The target is a hydrolase from an Omnitrophica bacterium, and the chain considered here may be a single domain of the protein.

Target sequence: MLRDRRKSRIIAEREDSAFVIVDFQEKLIPHIPNADSIRKNLSRIARAAGILRVPLLVTEQYPRGLGKTDPEIERAVGNVQCIEKISFSCFGEPKFLGRLKGMNVQTLLLGGIETHICIAQTALHALLAGYQVHVLVDAVGSREPAATKTALNRIKEAGGIVSTTEMALYELMGKAGSPEFKEIQALLAE

Its binding site combines hydrophobic and charged side chains drawn from loops, helices and strands. The binder is a helical miniprotein of 66 residues.

Starting binder sequence: DDEEDAEIEEKLKAMSPSQNESLFFFVAGVNPDLSPEEIDELREQYMEANEAGDYARALQILDQAA

This is the structural model for those sequences.
């Protein structure tokens, strides 16, 4: 059942999606050339999750050694408790799997770092587990930009969707007349 | 703190040697203060500790590398 739903989730649906912010941490960020752009879009994602009431997962890789989530993103996600992991894939962390199952969603919208390590492995494991995956290209990055390109191609070949923050948010809204539309437009104009 | 250490130690125990080594290089790779020689020395100590089942020492070395 979950495997077949991936094919039917080409367009993200609000009632069936969760955002995942992966490992956007203090000691990793200095190595990522597009970190400022990622921060802007992750902030949009975190705030939009609140506005649209879309579940949000946040992970940290070995934070005692690699630092905490970026302060701007930490503030934007609010009360969401971070999931600490030492596996690269989020699917290798039982707390992530447990919380994800509790959300009862079939589509994951991914942002964070690094595209070719934690993002790629999480995306591929999610696809294998029957989830649809949208990787938000303007919200991911790697220390080497070429690694991001390769990772995105690999995720796409495996059946994932390469999207953007704006594309995902518009898909989740579905139409221009929703109460949340003006708030989301304001986030995207920032 | 003892509970956090024990939790991470259990996760280290569950990892294969190649997974352990990959984690080490990922962590050490973000530390600008380590020379290649220092990284290799810590890697050998880390892998030795994991092979011996001394996960407390392995965790200590991983913290040191970060």
């Amino acid at each position: 059942m979950l495997r077949d739903r991936r094919k039917s989730r080409i367009i993200a649906e609000r009632e069936d999606s969760a955002f995942v912010i992966v490992d956007f941490q203090e000691k990793l960020i200095p190595h990522i050339p597009n970190a400022d752009s990622i921060r802007k879009n992750l902030s949009r994602i975190a705030r939009a999750a609140g506005i649209l009431r879309v579940p949000l997962l946040v992970t940290e890789q070995y934070p005692r050694g690699l630092g905490k989530t970026d302060p701007e993103i930490e503030r934007a996600v609010g009360n969401v408790q971070c999931i600490e992991k030492i596996s690269f894939s989020c699917f290798g962390e039982p707390k992530f799997l447990g919380r994800l199952k509790g959300m009862n969603v079939q589509t994951l919208l991914l942002g964070g770092i690094e595209t070719h390590i934690c993002i790629a492995q999480t995306a591929l494991h999610a696809l294998l587990a029957g989830y649809q995956v949208h990787v938000l290209v303007d919200a991911v990055g790697s220390r080497e930009p070429a690694a991001t390109k390769t990772a995105l191609n690999r995720i796409k070949e495996a059946g994932g969707i390469v999207s953007t923050t704006e594309m995902a948010l518009y898909e989740l809204m579905g139409k221009a007349g929703s109460p949340e539309f003006k708030e989301i437009q304001a986030l995207l104009a920032e | 703190d003892d509970e956090e250490d024990a939790e991470i130690e259990e996760k280290l125990k569950a990892m294969s040697p190649s997974q352990n080594e990959s984690l080490f290089f990922f962590v050490a790779g973000v530390n600008p203060d380590l020379s290649p020689e220092e990284i290799d020395e810590l890697r050998e100590q880390y892998m030795e500790a994991n092979e011996a089942g001394d996960y407390a020492r392995a965790l200590q070395i991983l913290d040191q590398a970060a």

At the outset, the binder's first helix lies against target Ile86 and forms salt bridges with target Arg64, Glu93 and Lys95. Its second helix sets Phe26 among target Leu28, Gln61, Leu66, Phe88 and Ile117, while its fourth helix meets target Tyr62 and Arg64.

All structures and binding outcomes here are predictions, with no affinity measurements behind them. Each mutant is made from, and compared with, the baseline, meaning the best design up to that point.

The substitution D33K leaves computed binding about the same. Position 33 lies in a binder loop, where neither aspartate nor lysine keeps a lasting contact with the target. Reversing the charge probably matters little because the side chain has no partner across the interface. The starting design remains the baseline.

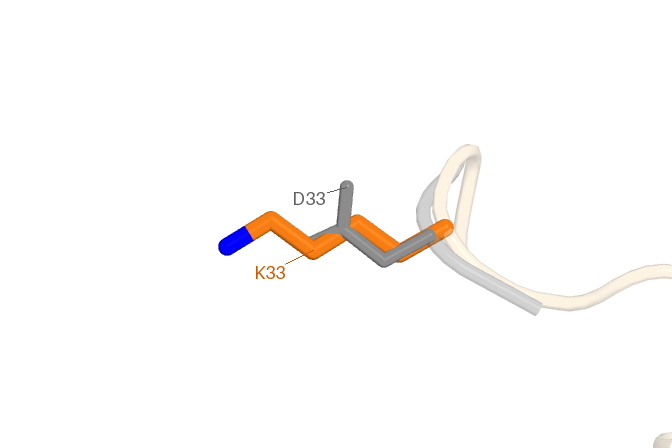
D33K, with no target residue near enough to draw; close-ups show the old side chain in gray, the new one in orange and any target residues in blue. Dashes in these pictures mark polar contacts in a single prediction; the description keeps to bonds found in a majority of the models.

Together, K11H and A66W bring a large predicted loss. In the baseline, binder Lys11 on the first helix rests against target Ile86 and pairs with Glu93, while the binder's terminal Ala66 touches target Gly65 and makes a backbone hydrogen bond with Lys27. Histidine is shorter than lysine and mostly neutral, and tryptophan needs far more room than alanine. Either could be responsible, but the mutant cannot be placed reliably on the target, so its contacts are unknown. Neither substitution is kept.

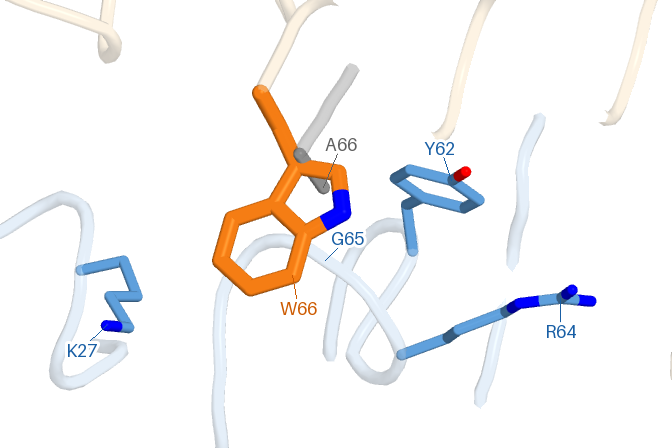
A66W beside target Lys27, Tyr62, Arg64 and Gly65.

L23Q, on the binder's second helix, is expected to hurt. The leucine packs against target Ile86, whereas glutamine gives up that contact and hydrogen-bonds to target Gln61. The new bond apparently does not repay the lost hydrophobic packing and the cost of drawing an amide out of water. Leu23 stays.

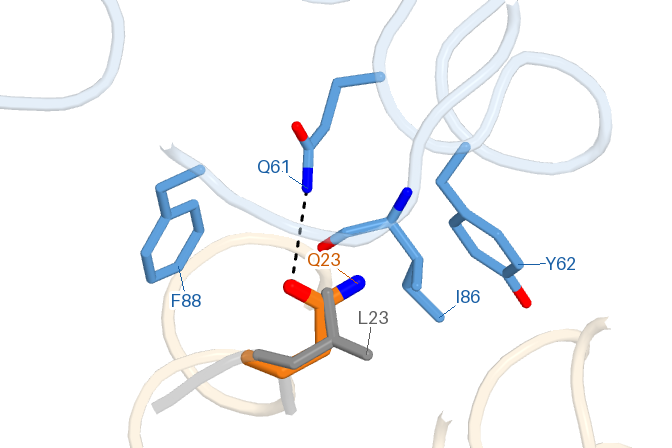
L23Q among target Gln61, Tyr62, Ile86 and Phe88.

The mutant carrying K11W and D63W is predicted to be severely damaging. Tryptophan cannot reproduce the salt bridge from binder Lys11 to target Glu93, or the one from binder Asp63, on the fourth helix, to target Arg64. Exchanging these charges for bulky rings is a plausible cause, although no dependable bound arrangement emerges and the two effects cannot be separated here. The baseline is unchanged.

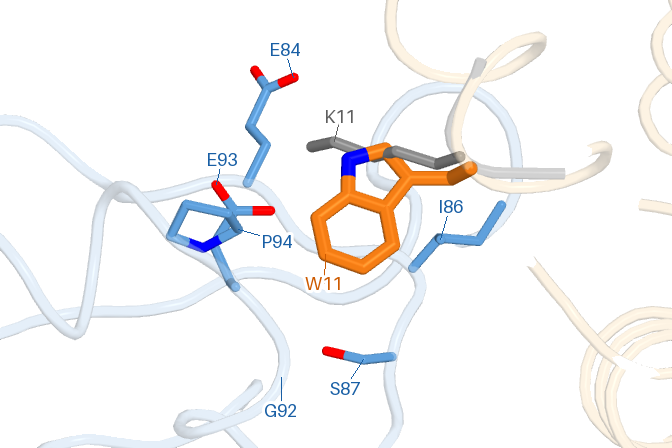
K11W with nearby target residues, including Glu84, Ile86, Glu93 and Pro94.

E4D is predicted to be tolerated, with no clear gain or loss. Binder Glu4, on the first helix, forms a salt bridge with target Arg64 but also lies near the like charge of target Glu84. The shorter aspartate engages neither consistently. An attraction and a repulsion thus disappear together and may roughly cancel. The baseline keeps Glu4.

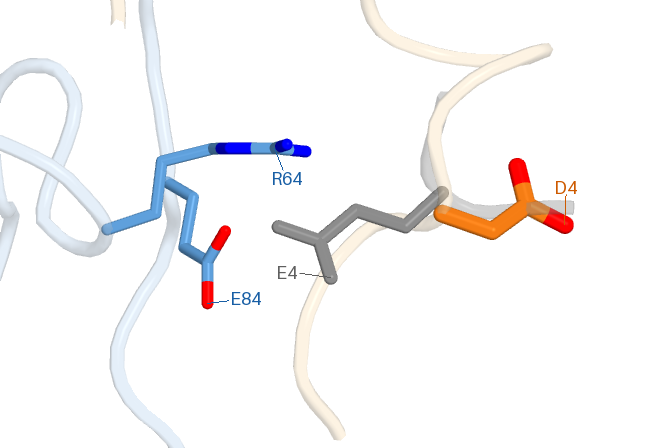
E4D with target Arg64 and Glu84.

With L23W, computed binding goes down sharply. The tryptophan retains leucine's contact with target Ile86 and also reaches Gln61, Tyr62 and Phe88. Around it, however, binder Leu12 parts from target Ile86, binder Ser22 from target Phe88, and binder Phe26 from target Gln61. The large ring seems to act as a wedge, making its own contacts at its neighbors' expense. Taken with the glutamine mutant, this suggests that both size and hydrophobicity matter at position 23, and leucine is retained.

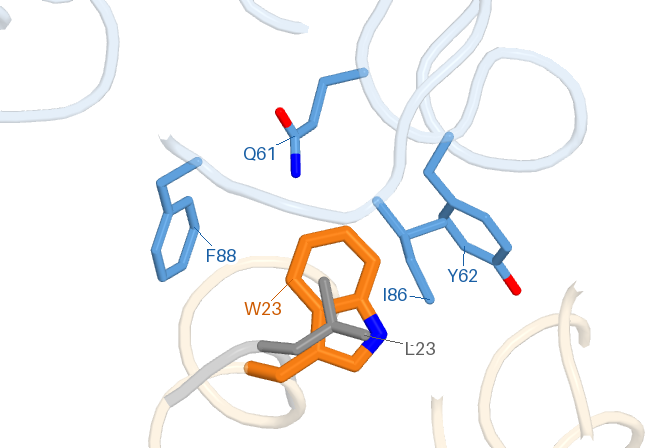
L23W surrounded by target Gln61, Tyr62, Ile86 and Phe88.

Combining L23S with A66Y is predicted to destabilize the complex greatly. Serine is small and polar, a poor substitute for leucine against target Ile86, and tyrosine puts a large ring where alanine lies against target Gly65. These are chemical inferences only, since the position of the bound mutant is too uncertain to read contacts from. The pair is set aside.

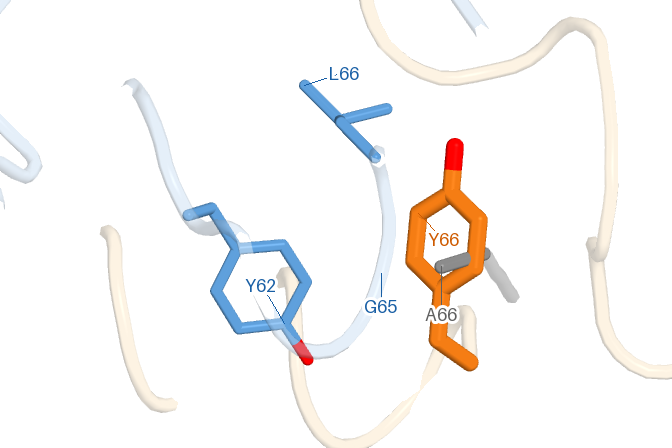
A66Y near target Tyr62, Gly65 and Leu66.

The pair I8K and V30W gives a predicted loss. On the first helix, binder Ile8 packs against target Arg64 and Ile86. Lysine loses the Ile86 contact and gains a salt bridge to target Glu84, but brings its positive charge close to Arg64. On the second helix, Trp30 preserves valine's contacts with target His31 and Leu66 and extends to Leu28, Ile32, Glu114 and Arg143.

Some neighboring contacts form while others lapse, among the latter the salt bridge from binder Glu4 to target Arg64. Repulsion near that arginine could outweigh the added packing, but this mutant does not reveal what either substitution would do alone. Neither is carried forward.

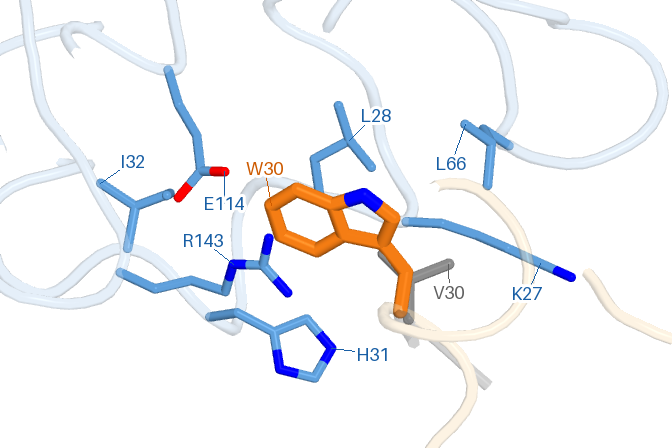
V30W amid target residues including Leu28, His31, Ile32, Leu66, Glu114 and Arg143.

E4Q with K11H is expected to hurt binding. Binder Gln4 trades the salt bridge with target Arg64 for a hydrogen bond to Glu84. Binder His11 still touches target Ile86 but no longer pairs with Glu93, and binder Leu12 slips off Ile86. Since E4D gives up the Arg64 bridge without evident cost, suspicion falls more on position 11, though K11H is not tested alone. The baseline stands.

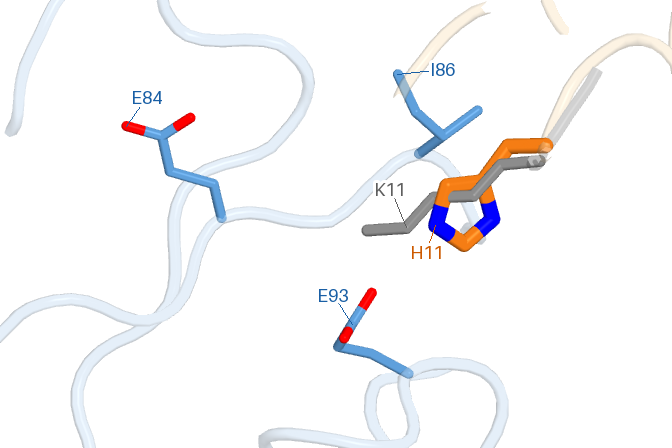
K11H alongside target Glu84, Ile86 and Glu93.

On its own, D63W produces a large predicted loss. Binder Asp63 hydrogen-bonds to target Tyr62 and forms a salt bridge with Arg64. Tryptophan keeps the backbone hydrogen bond to Tyr62 and leans on Arg64, but the other polar interactions vanish. Binder Ile8 and Leu59 also lose their packing on Arg64, and a new contact between binder Val27 and target Leu66 does not compensate. The compact carboxylate probably helps hold the arginine where other binder residues can pack against it, and Asp63 is kept.

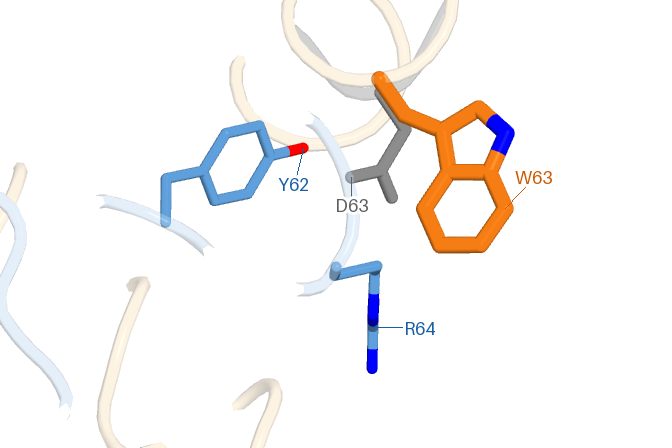
D63W next to target Tyr62 and Arg64.

A66L is predicted to be strongly damaging. Leucine at the binder's C-terminus touches target Leu66 as well as Gly65, but alanine's backbone hydrogen bond with Lys27 is gone. Farther away, binder Glu4 and Ile8 disengage from target Arg64, and binder Val30 stops packing on target His31. A larger terminal side chain may shift the way the whole binder sits, which would also fit the earlier double mutants with tryptophan or tyrosine here. Ala66 remains.

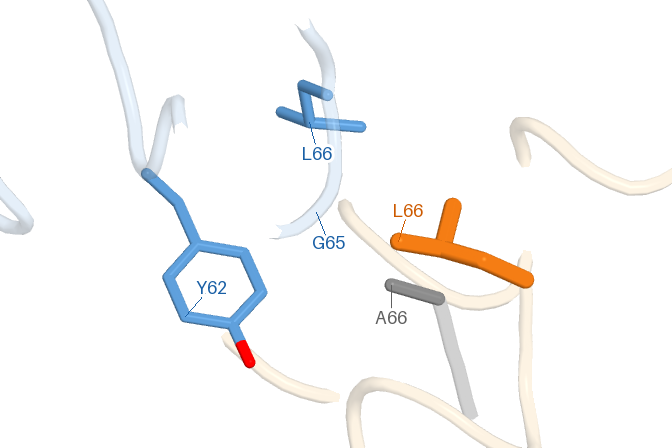
A66L with target Tyr62, Gly65 and Leu66.

F26Y and G29S, both on the second helix, together give a predicted gain. Binder Tyr26 keeps phenylalanine's packing against target Leu28, Gln61, Leu66, Phe88 and Ile117 and adds a hydrogen bond to Glu114. Where binder Gly29 only grazes target His31 and Arg143, serine hydrogen-bonds to the arginine. Binder Val30 loses its backbone hydrogen bond with His31 but now touches target Lys27, and binder Leu59 reaches target Tyr62.

Each new hydroxyl finds a charged partner while the aromatic packing survives, in contrast to L23Q, where a hydrogen bond replaces packing. That may explain the gain, though the credit cannot be divided. This mutant becomes the baseline.

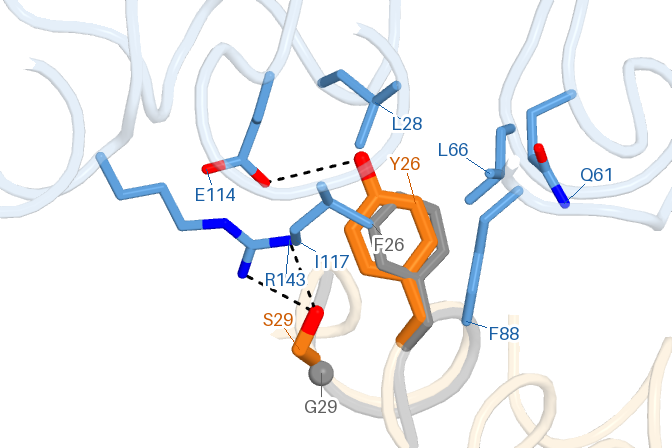
F26Y and G29S with target residues including Leu28, Phe88, Glu114, Ile117 and Arg143.

On this new background, V30F is predicted to stabilize the complex. Binder Val30 touches target Lys27, His31 and Leu66; phenylalanine leaves Lys27 and spreads across Leu28, His31, Leu66 and Arg143. Packing is redistributed along the helix, as binder Tyr26 cedes target Leu28 and Leu66 and binder Val27 picks up Leu66. The flat ring probably fills this part of the site better than valine does. The earlier loss with V30W is therefore no general argument against aromatics here, as that mutant has a larger ring, carries I8K and comes from a different baseline. Phe30 is carried forward.

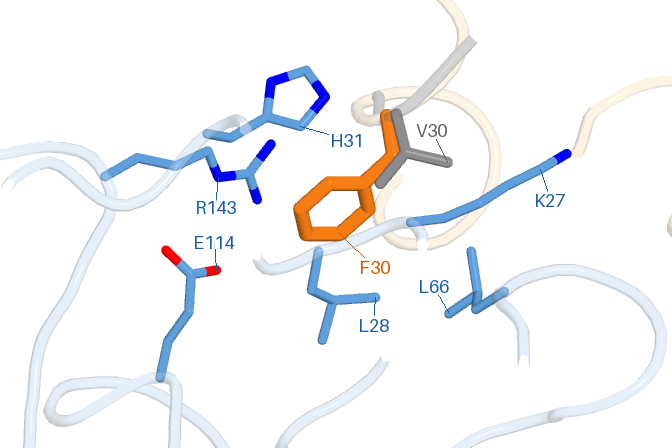
V30F among target Lys27, Leu28, His31, Leu66, Glu114 and Arg143.

When D1S and M15Q are added, computed binding goes up. Neither aspartate nor serine at the binder's N-terminus holds a contact with the target, and Gln15, in the loop after the first helix, lies against target Ile86 as methionine does. Binder Lys11 gains a hydrogen bond to the backbone of target Glu84, while binder Tyr26 loses touch with target Gln61. These small shifts do not clearly explain the gain or assign it to either substitution. Both enter the baseline.

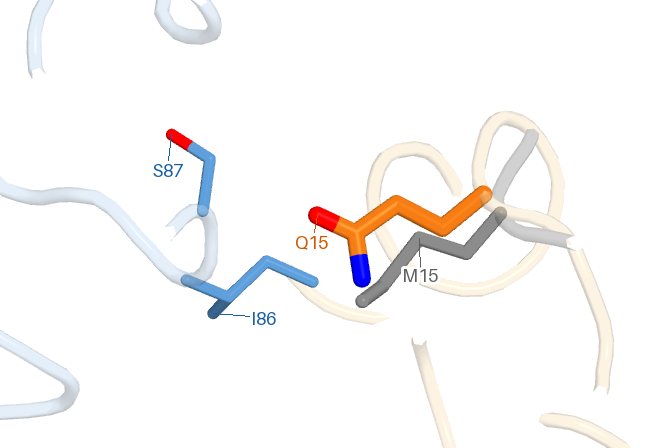
M15Q beside target Ile86 and Ser87.

K11R makes no appreciable difference to predicted binding. Arginine preserves lysine's packing on target Ile86 and its salt bridge with Glu93, and exchanges the hydrogen bond to the Glu84 backbone for contact with target Pro94. Either long, positively charged side chain appears to serve, and the baseline keeps Lys11.

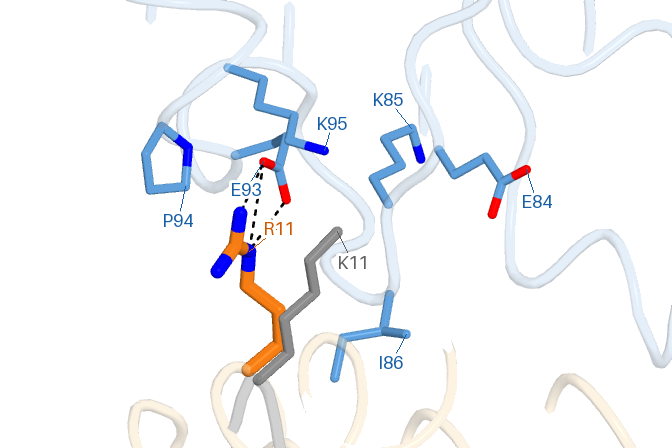
K11R with target Glu84, Lys85, Ile86, Glu93, Pro94 and Lys95.

The best design overall carries D1S, M15Q, F26Y, G29S and V30F. It shows a large predicted gain over the starting binder, and its interface is modelled with confidence.

Final binder sequence: SDEEDAEIEEKLKAQSPSQNESLFFYVASFNPDLSPEEIDELREQYMEANEAGDYARALQILDQAA

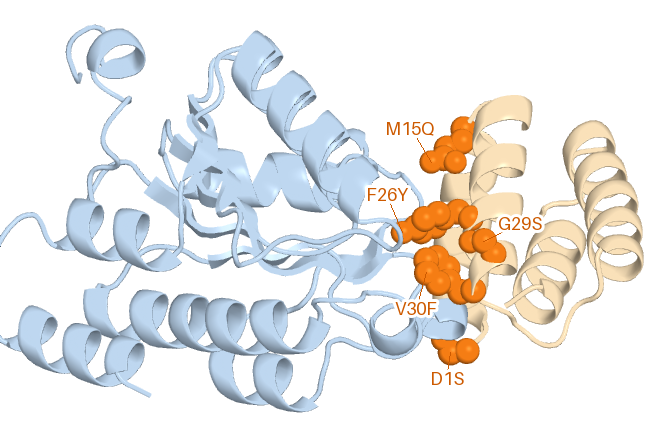
The whole final complex, with the target in pale blue, the binder in pale orange and the side chains that differ from the start as orange spheres.

For this target, the predictions favor a second helix that combines aromatic packing with well-placed hydroxyls. Binder Tyr26 lies against target Phe88 and Ile117 and bonds to Glu114, binder Ser29 bonds to target Arg143, and binder Phe30 covers target Leu28, His31 and Leu66. Target Ile86 is best served by a medium-sized hydrophobic residue such as leucine at binder position 23, together with lysine or arginine at position 11 to reach target Glu93. The binder's Asp63 suits target Tyr62 and Arg64, with Ile8, Leu59 and Leu62 of the binder packing nearby, and a small alanine suits position 66. Binder Ser1 and Gln15 are favored as a pair, for unclear reasons, while positions 4 and 33 allow some latitude.

The predictions argue against polar or oversized residues at binder position 23, bulk in place of the carboxylate at 63, and larger side chains at 66. Less certainly, because the evidence comes from double mutants, they also disfavor removing the positive charge at position 11 or placing a new one beside target Arg64. Added contacts are expected to help chiefly when the rest of the interface stays seated.